Interviewer: What surface does this binder cover? The target is an S-protein homolog from Maleae, and the design is a helical minibinder of 70 residues.

Target sequence: MKGTILRQFSYSLLLLVFSICPSTSDIFPGKKHFVRVVNDLEAKRLDVHCYSADDVIDRTLSTKGEQLEFEFRSVVNTYWNCSMNSVVGHVEIEAYISEDPLIDECGGVHCIWNAREDGIYLYRIKHSDYVKKYDWIPKPLRVRSIKRNVRP

Starting binder sequence: QQRPSPEVRRARRAFFREMHRYKRAGDARGAERLYRAYAAYFQENDPEFYRFARREYLRFIARYNARQRQ

Structure prediction before any mutation:
């Protein structure tokens, strides 16, 4: 048995006092997790709106290769959705869902999403591959046909 | 460590998404209707998420009411 580990736990006992707070959400501060959204579109901007219960993050990813990554503490009922908008369309994805099969599919502390011309892909860390999870919803028709009778 | 059923998980995600829409729009009536539509279901089938849903709804209403006083 490793006595060194017990000694290290002894030093962290003072830190554990703060973990004994009465609220369930205060007992477990949660492990750090990350969502990453990557613009993988050719020469197209990607507008990203991510939200949780507590926070909202808005970012424009102007060129291919740009990314948004943010960290959070994952506890029970931690959810992050991301809405994406580009010239190819729009979509809302469930980017992180605590205690969900999605987390197993991400395969690590990062859930990594790539926006491509044909949809939104999840990078599966343990498989080193990508799986398409969402299709774009196409933009509606242009207003041109509606405005053809308007005269200033 | 137990996972909620697929049905319960779908309900959690729908509530989370729709409540965000009402909160973003400042739509207190919509948020109330959504909360009341789900409250009994979560209370019976998902007490842990019920506490989350109630807290989220009440926080929004409190913030909404504070803005109305200004």
């Amino acid at each position: 048995m490793k006595g060194t580990i017990l000694r290290q736990f002894s030093y962290s006992l003072l830190l554990l006092v703060f973990s004994i707070c009465p609220s369930t959400s205060d007992i477990f501060p949660g492990k750090k997790h990350f969502v990453r959204v990557v613009n993988d579109l050719e020469a197209k901007r990607l507008d990203v709106h991510c939200y949780s219960a507590d926070d909202v993050i808005d970012r424009t990813l102007s060129t291919k290769g740009e990314q948004l990554e943010f960290e959070f503490r994952s506890v029970v009922n931690t959810y992050w959705n991301c809405s994406m908008n580009s010239v190819v369309g729009h979509v809302e994805i469930e980017a992180y869902i605590s205690e969900d099969p999605l987390i197993d599919e991400c395969g690590g502390v990062h859930c990594i999403w790539n926006a491509r011309e044909d949809g939104i892909y999840l990078y599966r860390i343990k498989h080193s591959d990508y799986v398409k999870k969402y299709d774009w919803i196409p933009k509606p028709l242009r207003v041109r046909s509606i405005k053809r009778n308007v005269r200033p | 460590q137990q996972r909620p059923s697929p049905e319960v998980r779908r309900a959690r995600r729908a509530f989370f998404r729709e409540m965000h829409r009402y909160k973003r729009a400042g739509d207190a009536r919509g948020a109330e209707r959504l909360y009341r539509a789900y409250a009994a279901y979560f209370q019976e089938n998902d007490p842990e998420f019920y506490r989350f849903a109630r807290r989220e709804y009440l926080r929004f209403i409190a913030r909404y009411n504070a803005r109305q006083r200004q």

Designer: It covers several strands and their neighboring loops, where the target's Tyr51 and Tyr79 lie among acidic residues such as Asp54, Glu92 and Glu94. The binder meets them mainly with its first and third helices. Every structure and binding outcome here is a computer prediction, not a measurement.

Interviewer: What would you expect from R59K, in the binder's third helix?

Designer: Expect stronger binding, probably. Lys59 keeps the salt bridge that arginine makes with the target's Asp54. Elsewhere, binder Phe16 gains contact with target Ala53, while binder Arg24 loses its hydrogen bond to target His49. These changes don't clearly explain the gain, but the variant becomes the working design.

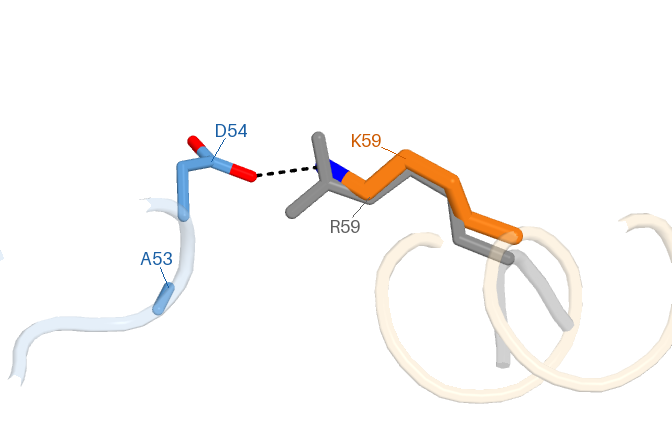
R59K near target Ala53 and Asp54, with the old side chain gray, the new one orange and target residues blue. These views use one predicted model apiece and draw its polar contacts as dashes; a bond that most other predictions lack is treated as absent in the text.

Interviewer: Would it bind better or worse after R3N and R9L?

Designer: Far worse, by prediction. Arg3, in the binder's opening loop, pairs with target Asp104, and Arg9, in the first helix, pairs with Asp100 and rests against Pro101. With both neutral, the binder has no reliable placement, perhaps because it loses attraction to this acidic patch. Both arginines stay.

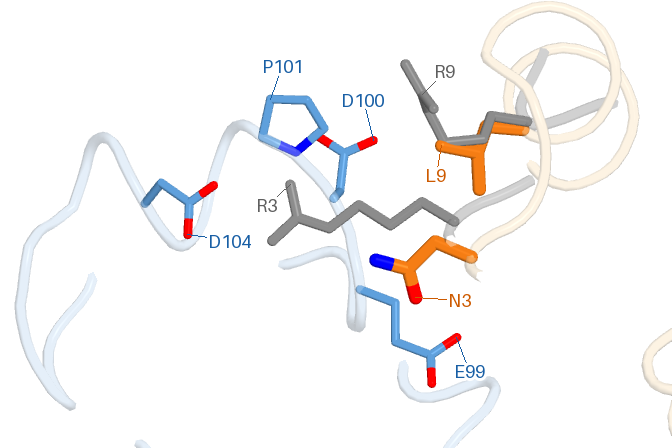
R3N and R9L overlaid on the earlier pose, with target Glu99, Asp100, Pro101 and Asp104.

Interviewer: What is the net effect of F16G with F49L?

Designer: A large predicted loss, so neither is kept. From the first helix, Phe16 lies against target Tyr51, Tyr79 and their neighbors, while Phe49 reaches Asn77 and Tyr79 from the third. The variant's position is uncertain. Removing both rings plausibly leaves the tyrosines uncovered, and glycine can also loosen a helix.

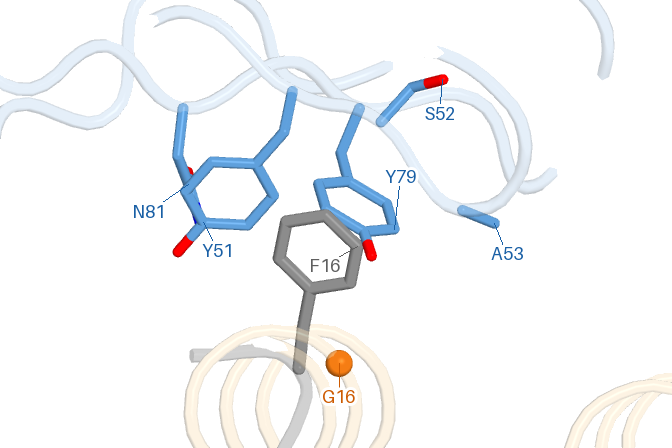
F16G beside target Tyr51, Ser52, Ala53, Tyr79 and Asn81.

Interviewer: Up, down or flat after K23R and F49Y?

Designer: Sharply down in the prediction. In the working design, which stands, Lys23 of the first helix hydrogen-bonds to the backbone of target Ala53, and Phe49 touches Asn77 and Tyr79. Both swaps look conservative, yet no dependable arrangement emerges, so the contacts can't say which is responsible.

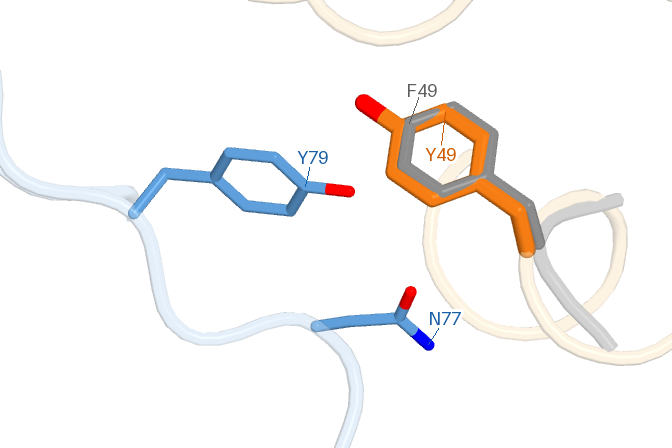
F49Y placed on the earlier pose, next to target Asn77 and Tyr79.

Interviewer: What are F52W and E56Q, both in the third helix, likely to do?

Designer: Likely enhance binding, the prediction says. Phe52 sits against target Ala53 and Asn77, and the larger tryptophan reaches Tyr79 too. Glu56 holds a negative charge near the target's Asp54, whereas neutral Gln56 just grazes that loop. Broader packing, less repulsion or both could account for it. Both mutations join the working design.

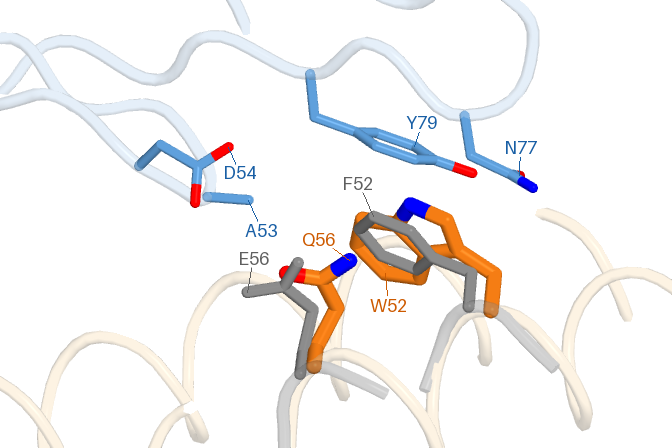
F52W and E56Q with target Ala53, Asp54, Asn77 and Tyr79.

Interviewer: What would you expect if R13M and F16Y were applied?

Designer: Expect much weaker binding. Arg13, in the first helix, forms a salt bridge with target Glu94 and leans on Ile97. Methionine cannot supply that charge, and tyrosine adds a hydroxyl where Phe16 meets the target's tyrosines. Either might hurt, but the variant can't be placed with confidence, and it is dropped.

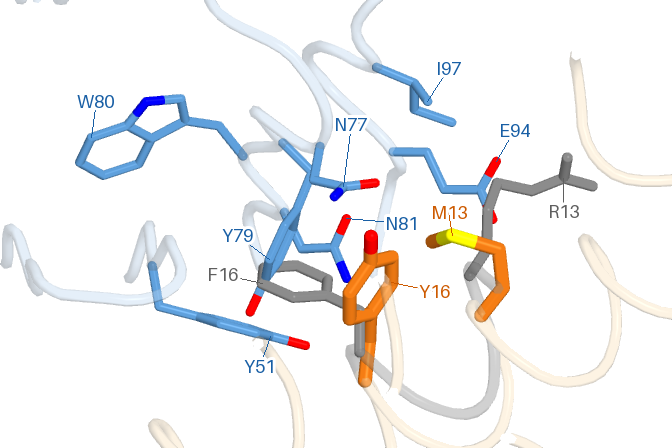
F16Y and R13M among target Tyr51, Tyr79, Asn81, Glu94 and Ile97.

Interviewer: Better or worse after F16R and R24M?

Designer: Better, as modelled. Arg16 keeps only Tyr79 of phenylalanine's target partners. Met24, further along the first helix, gives up arginine's hold on target His49 and only brushes it and Val56. The binder shifts: its Arg17 gains a salt bridge with target Glu92 and its Gln56 settles against Ala53, while its Phe49 leaves Asn77 and Tyr79 and its Arg13 leaves Ile97. The new seating may outweigh the lost packing, though neither mutation can take sole credit. Both are carried forward.

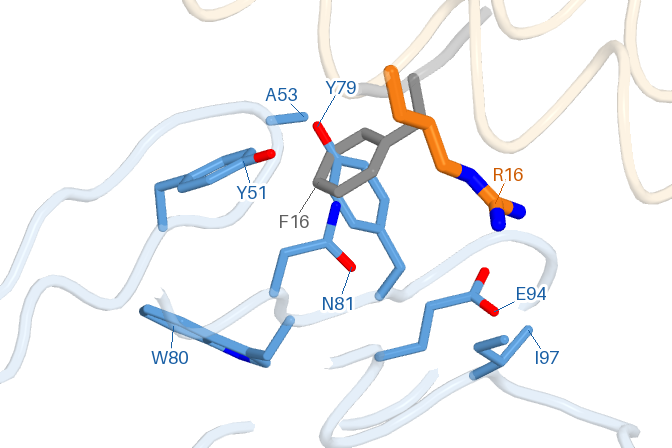
F16R with target Tyr51, Tyr79, Asn81 and Glu94.

Interviewer: What is the net effect of R16E plus E48R?

Designer: A heavy loss in computed binding, with no trustworthy pose. Beforehand, Arg16 rests on target Tyr79, and Glu48, in the third helix, skims Val76 and Asn77. A glutamate at 16 might be repelled by the target's nearby Glu94, although this pair doesn't isolate that. Neither is adopted.

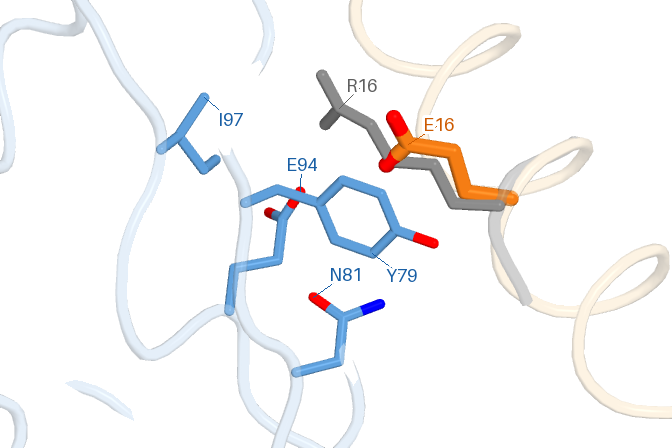
R16E superimposed on the earlier pose, with target Tyr79, Asn81, Glu94 and Ile97.

Interviewer: Up, down or flat with R3G and R17Q?

Designer: Predicted binding goes far down. Arg3 lies against target Pro101, and Arg17, in the first helix, holds Glu92 through packing, a salt bridge and a hydrogen bond to its backbone. The variant sits differently, with Gly3 making no lasting contact and Gln17 only grazing target Asn77. Losing the Glu92 anchor is a plausible cause, and the working design stays.

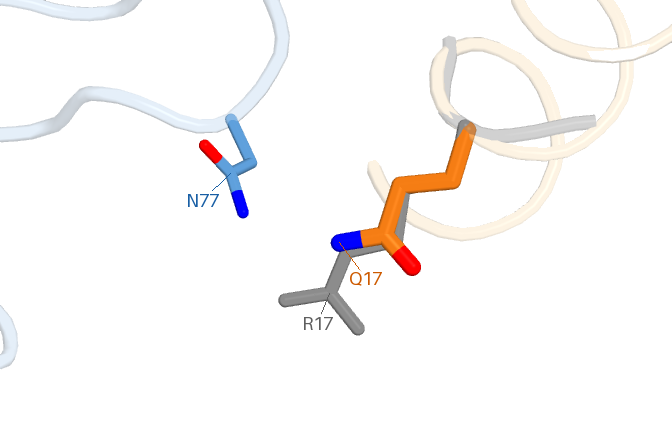
R17Q near target Asn77, with the old binder laid onto the new pose.

Interviewer: What are W52S and Q56L likely to do?

Designer: Diminish binding greatly, according to the prediction. Leu56 touches target Ala53 just as glutamine does. Ser52, however, trades tryptophan's packing across Ala53, Asn77 and Tyr79 for a hydrogen bond to Asn77, and the binder shifts. A small polar group probably cannot replace that broad ring. The pair is discarded.

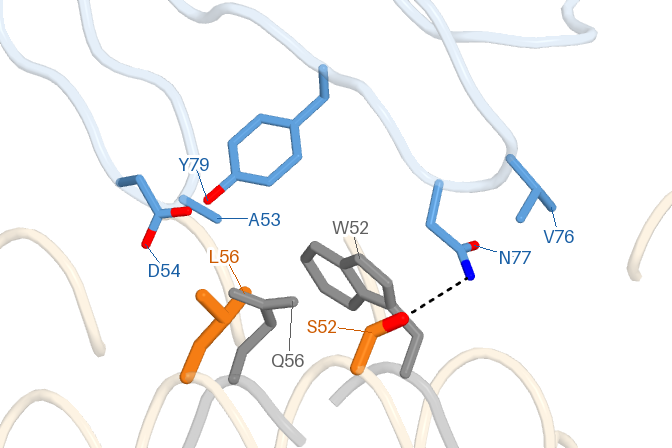
W52S and Q56L beside target Ala53, Asp54, Val76, Asn77 and Tyr79.

Interviewer: What would you expect from R17Q alone?

Designer: Expect far weaker binding. Glutamine can form hydrogen bonds, but it is shorter than arginine and cannot make the salt bridge to target Glu92. The binder finds no convincing position. This mutation suffices for the loss even with Arg3 intact, so Arg17 remains.

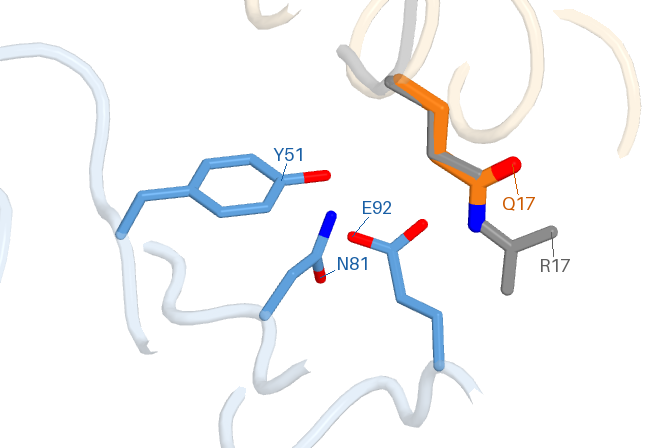
R17Q on the earlier pose, with target Tyr51, Asn81 and Glu92.

Interviewer: Would binding be better or worse after R16I and W52H?

Designer: Much worse, as computed. Ile16 still meets target Tyr79, but His52 keeps only Asn77, losing Ala53 and Tyr79. As the binder shifts, its Arg17 loses the Glu92 salt bridge and its Lys23 the bond to Ala53's backbone. The smaller side chains seem to unsettle contacts beyond their own, and neither is retained.

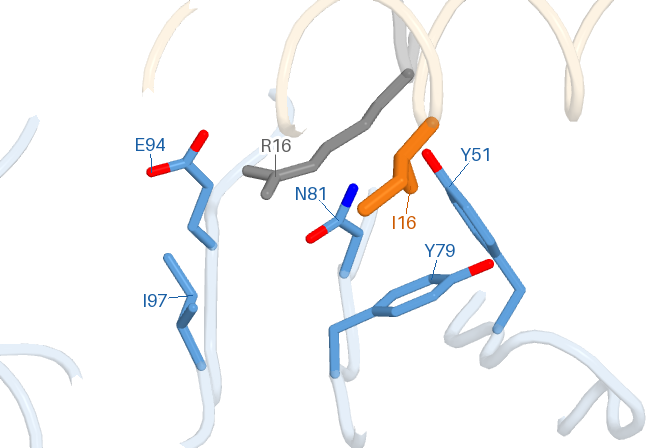
R16I among target Tyr51, Tyr79, Asn81, Glu94 and Ile97.

Interviewer: What is the net effect of R3E with H20R?

Designer: A large net loss is predicted, and both are set aside. His20, in the first helix, hydrogen-bonds to target His49 and lies against Tyr51, while Arg3 contacts Pro101. Arginine may fit poorly in histidine's place, and Glu3 brings negative charge toward an acidic region. Without a reliable pose, both ideas are tentative.

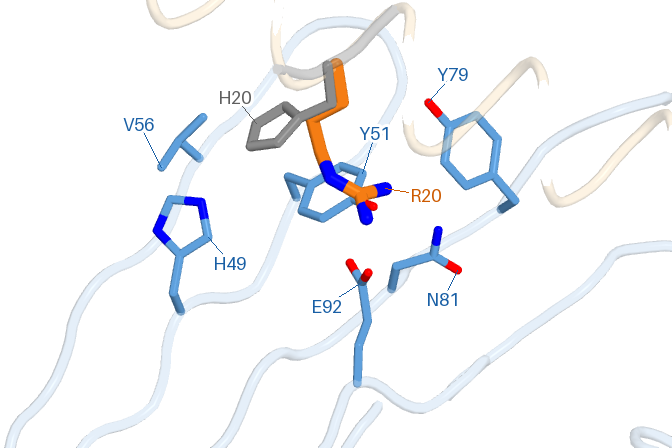
H20R overlaid on the earlier pose, near target His49, Tyr51 and Val56.

Interviewer: Up, down or flat after Q2P and W52F?

Designer: Up, in the prediction. Neither glutamine nor proline at loop position 2 keeps contact with the target, and Phe52 now reaches the same Ala53, Asn77 and Tyr79 as tryptophan. Proline might stiffen the loop, but the contacts don't explain the gain. Both enter the working design.

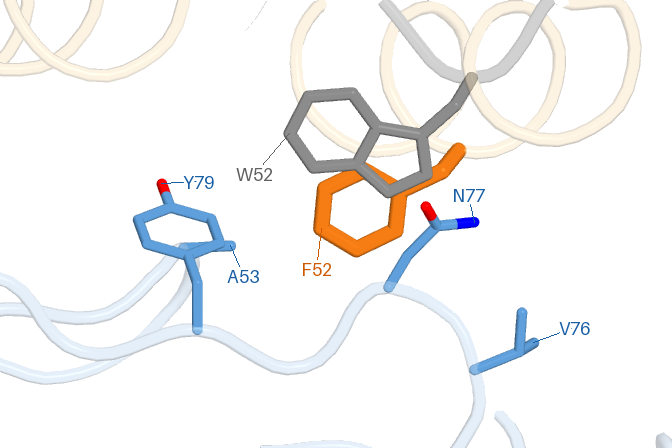
W52F with target Ala53, Val76, Asn77 and Tyr79.

Interviewer: What's R17Q likely to do in this background?

Designer: It is expected to diminish binding severely. Arginine's whole grip on target Glu92 disappears, Gln17 finds no stable partner, and the binder adopts another pose. That supports the idea that Arg17 fixes the binder's position, and it stays.

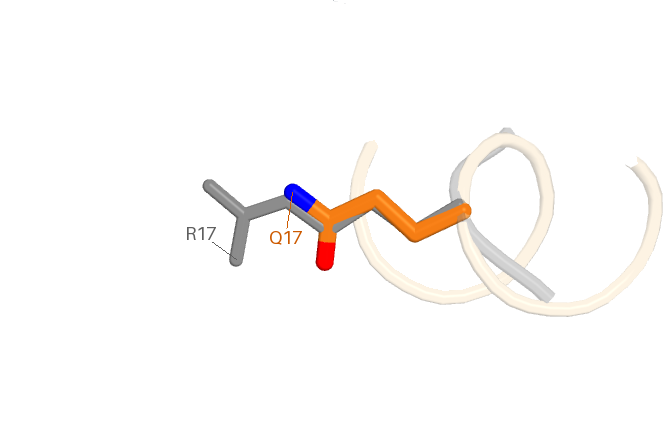
R17Q with the old binder laid onto the new pose and no target residue close enough to draw.

Interviewer: What would you expect from Q43R and I61M?

Designer: Expect roughly unchanged binding. Position 43, in the second helix, and position 61, in the third, make no persistent target contact before or after. Extra positive charge away from the interface apparently offers little. The working design is left as it is.

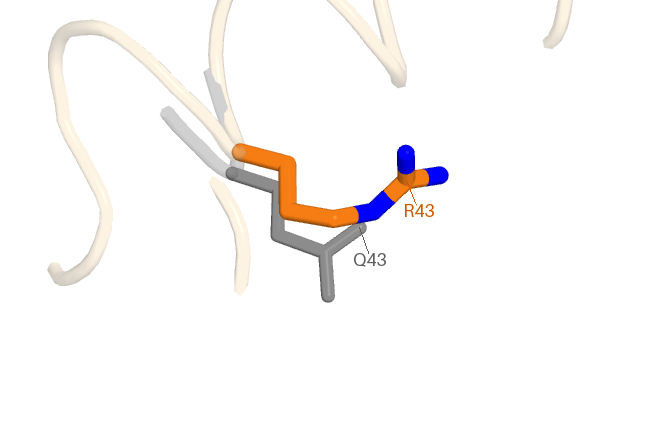
Q43R, with no target residue near enough to show.

Interviewer: Better or worse with R16Y and Q56W?

Designer: Far worse, by prediction, so neither is taken up. Arg16 contacts target Tyr79 and Gln56 contacts Ala53, but with two aromatic replacements the binder has no well-defined position. Lost charge at 16 or crowding at 56 could be responsible.

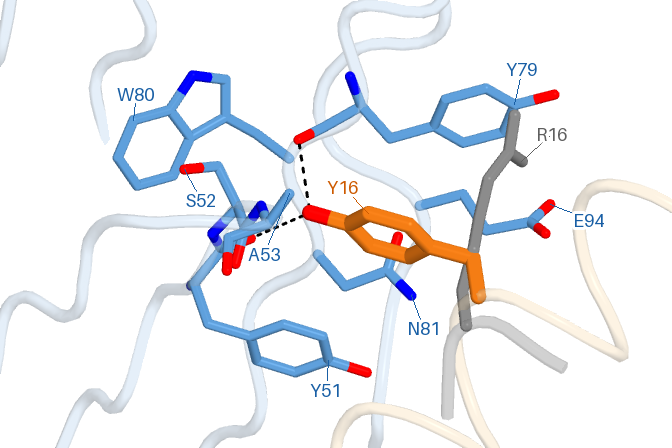
R16Y beside target Tyr51, Ala53, Tyr79, Asn81 and Glu94.

Interviewer: What is the net effect of R17D?

Designer: A steep loss in modelled binding. Aspartate is short and shares the charge of target Glu92, so it would be likely to repel arginine's partner. The binder sits in a different orientation, where Asp17 merely brushes target Asn77. Arg17 is kept.

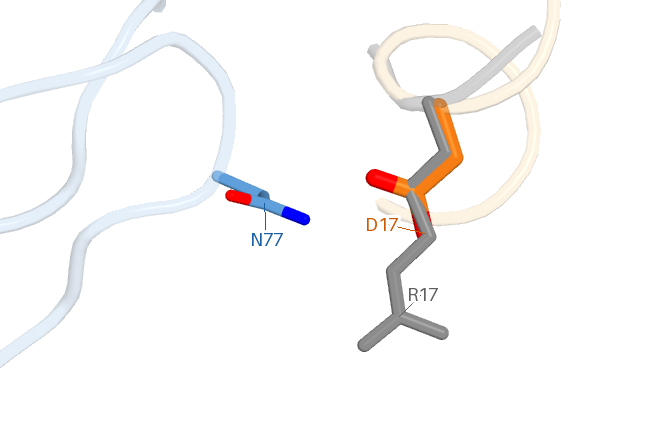
R17D near target Asn77, with the old binder superimposed on the new pose.

Interviewer: Up, down or flat after F52I?

Designer: Well down, a large predicted drop. Phenylalanine spans target Ala53, Asn77 and Tyr79, whereas isoleucine reaches only Asn77. Being hydrophobic apparently isn't enough here, and a broad, flat ring seems to matter. Phe52 stays.

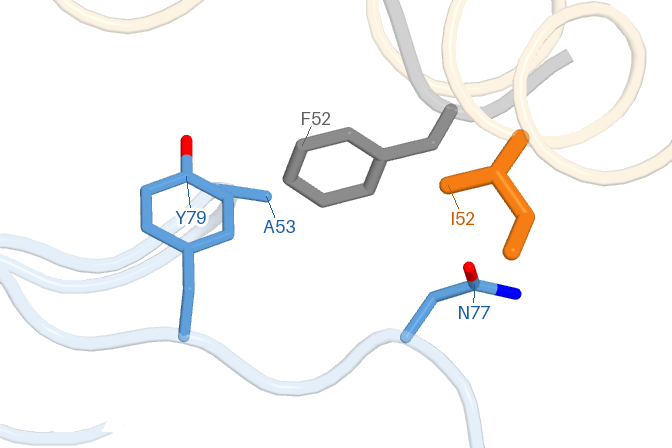
F52I with target Ala53, Asn77 and Tyr79.

Interviewer: Which design comes out best overall?

Designer: The one carrying Q2P, F16R, R24M, E56Q and R59K, with position 52 back at phenylalanine. It is predicted to bind far better than the start, and its interface is modelled with confidence.

Its sequence is: QPRPSPEVRRARRAFRREMHRYKMAGDARGAERLYRAYAAYFQENDPEFYRFARRQYLKFIARYNARQRQ

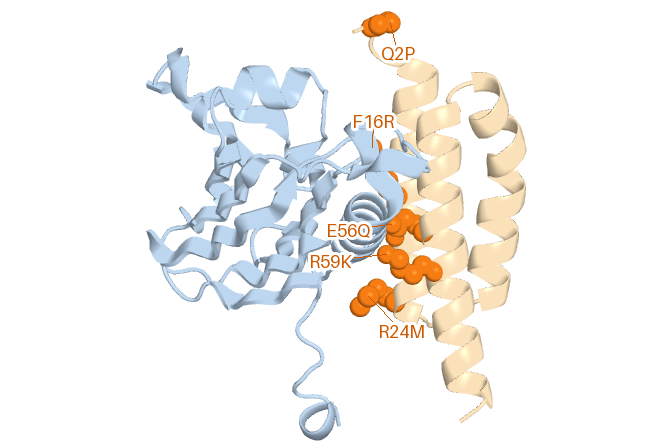
The whole final complex, with the target pale blue, the binder pale orange and side chains that differ from the start as orange spheres.

Interviewer: So what does this target want from a binder?

Designer: The predictions favor positive side chains placed against the target's acids. The clearest case is binder Arg17 on Glu92, accompanied by Arg13 on Glu94, Lys59 on Asp54 and Arg3 on Asp104. They also favor a large aromatic, phenylalanine or tryptophan, at binder position 52, covering target Ala53, Asn77 and Tyr79.

Support for other binder positions comes only from paired mutations: arginine at 16 against target Tyr79, histidine at 20 beside His49 and Tyr51, lysine at 23 bonding to Ala53's backbone, and neutral glutamine at 56 near Asp54. Above all, the predictions argue against neutralizing or reversing the charge at 17, and against a small or branched side chain at 52.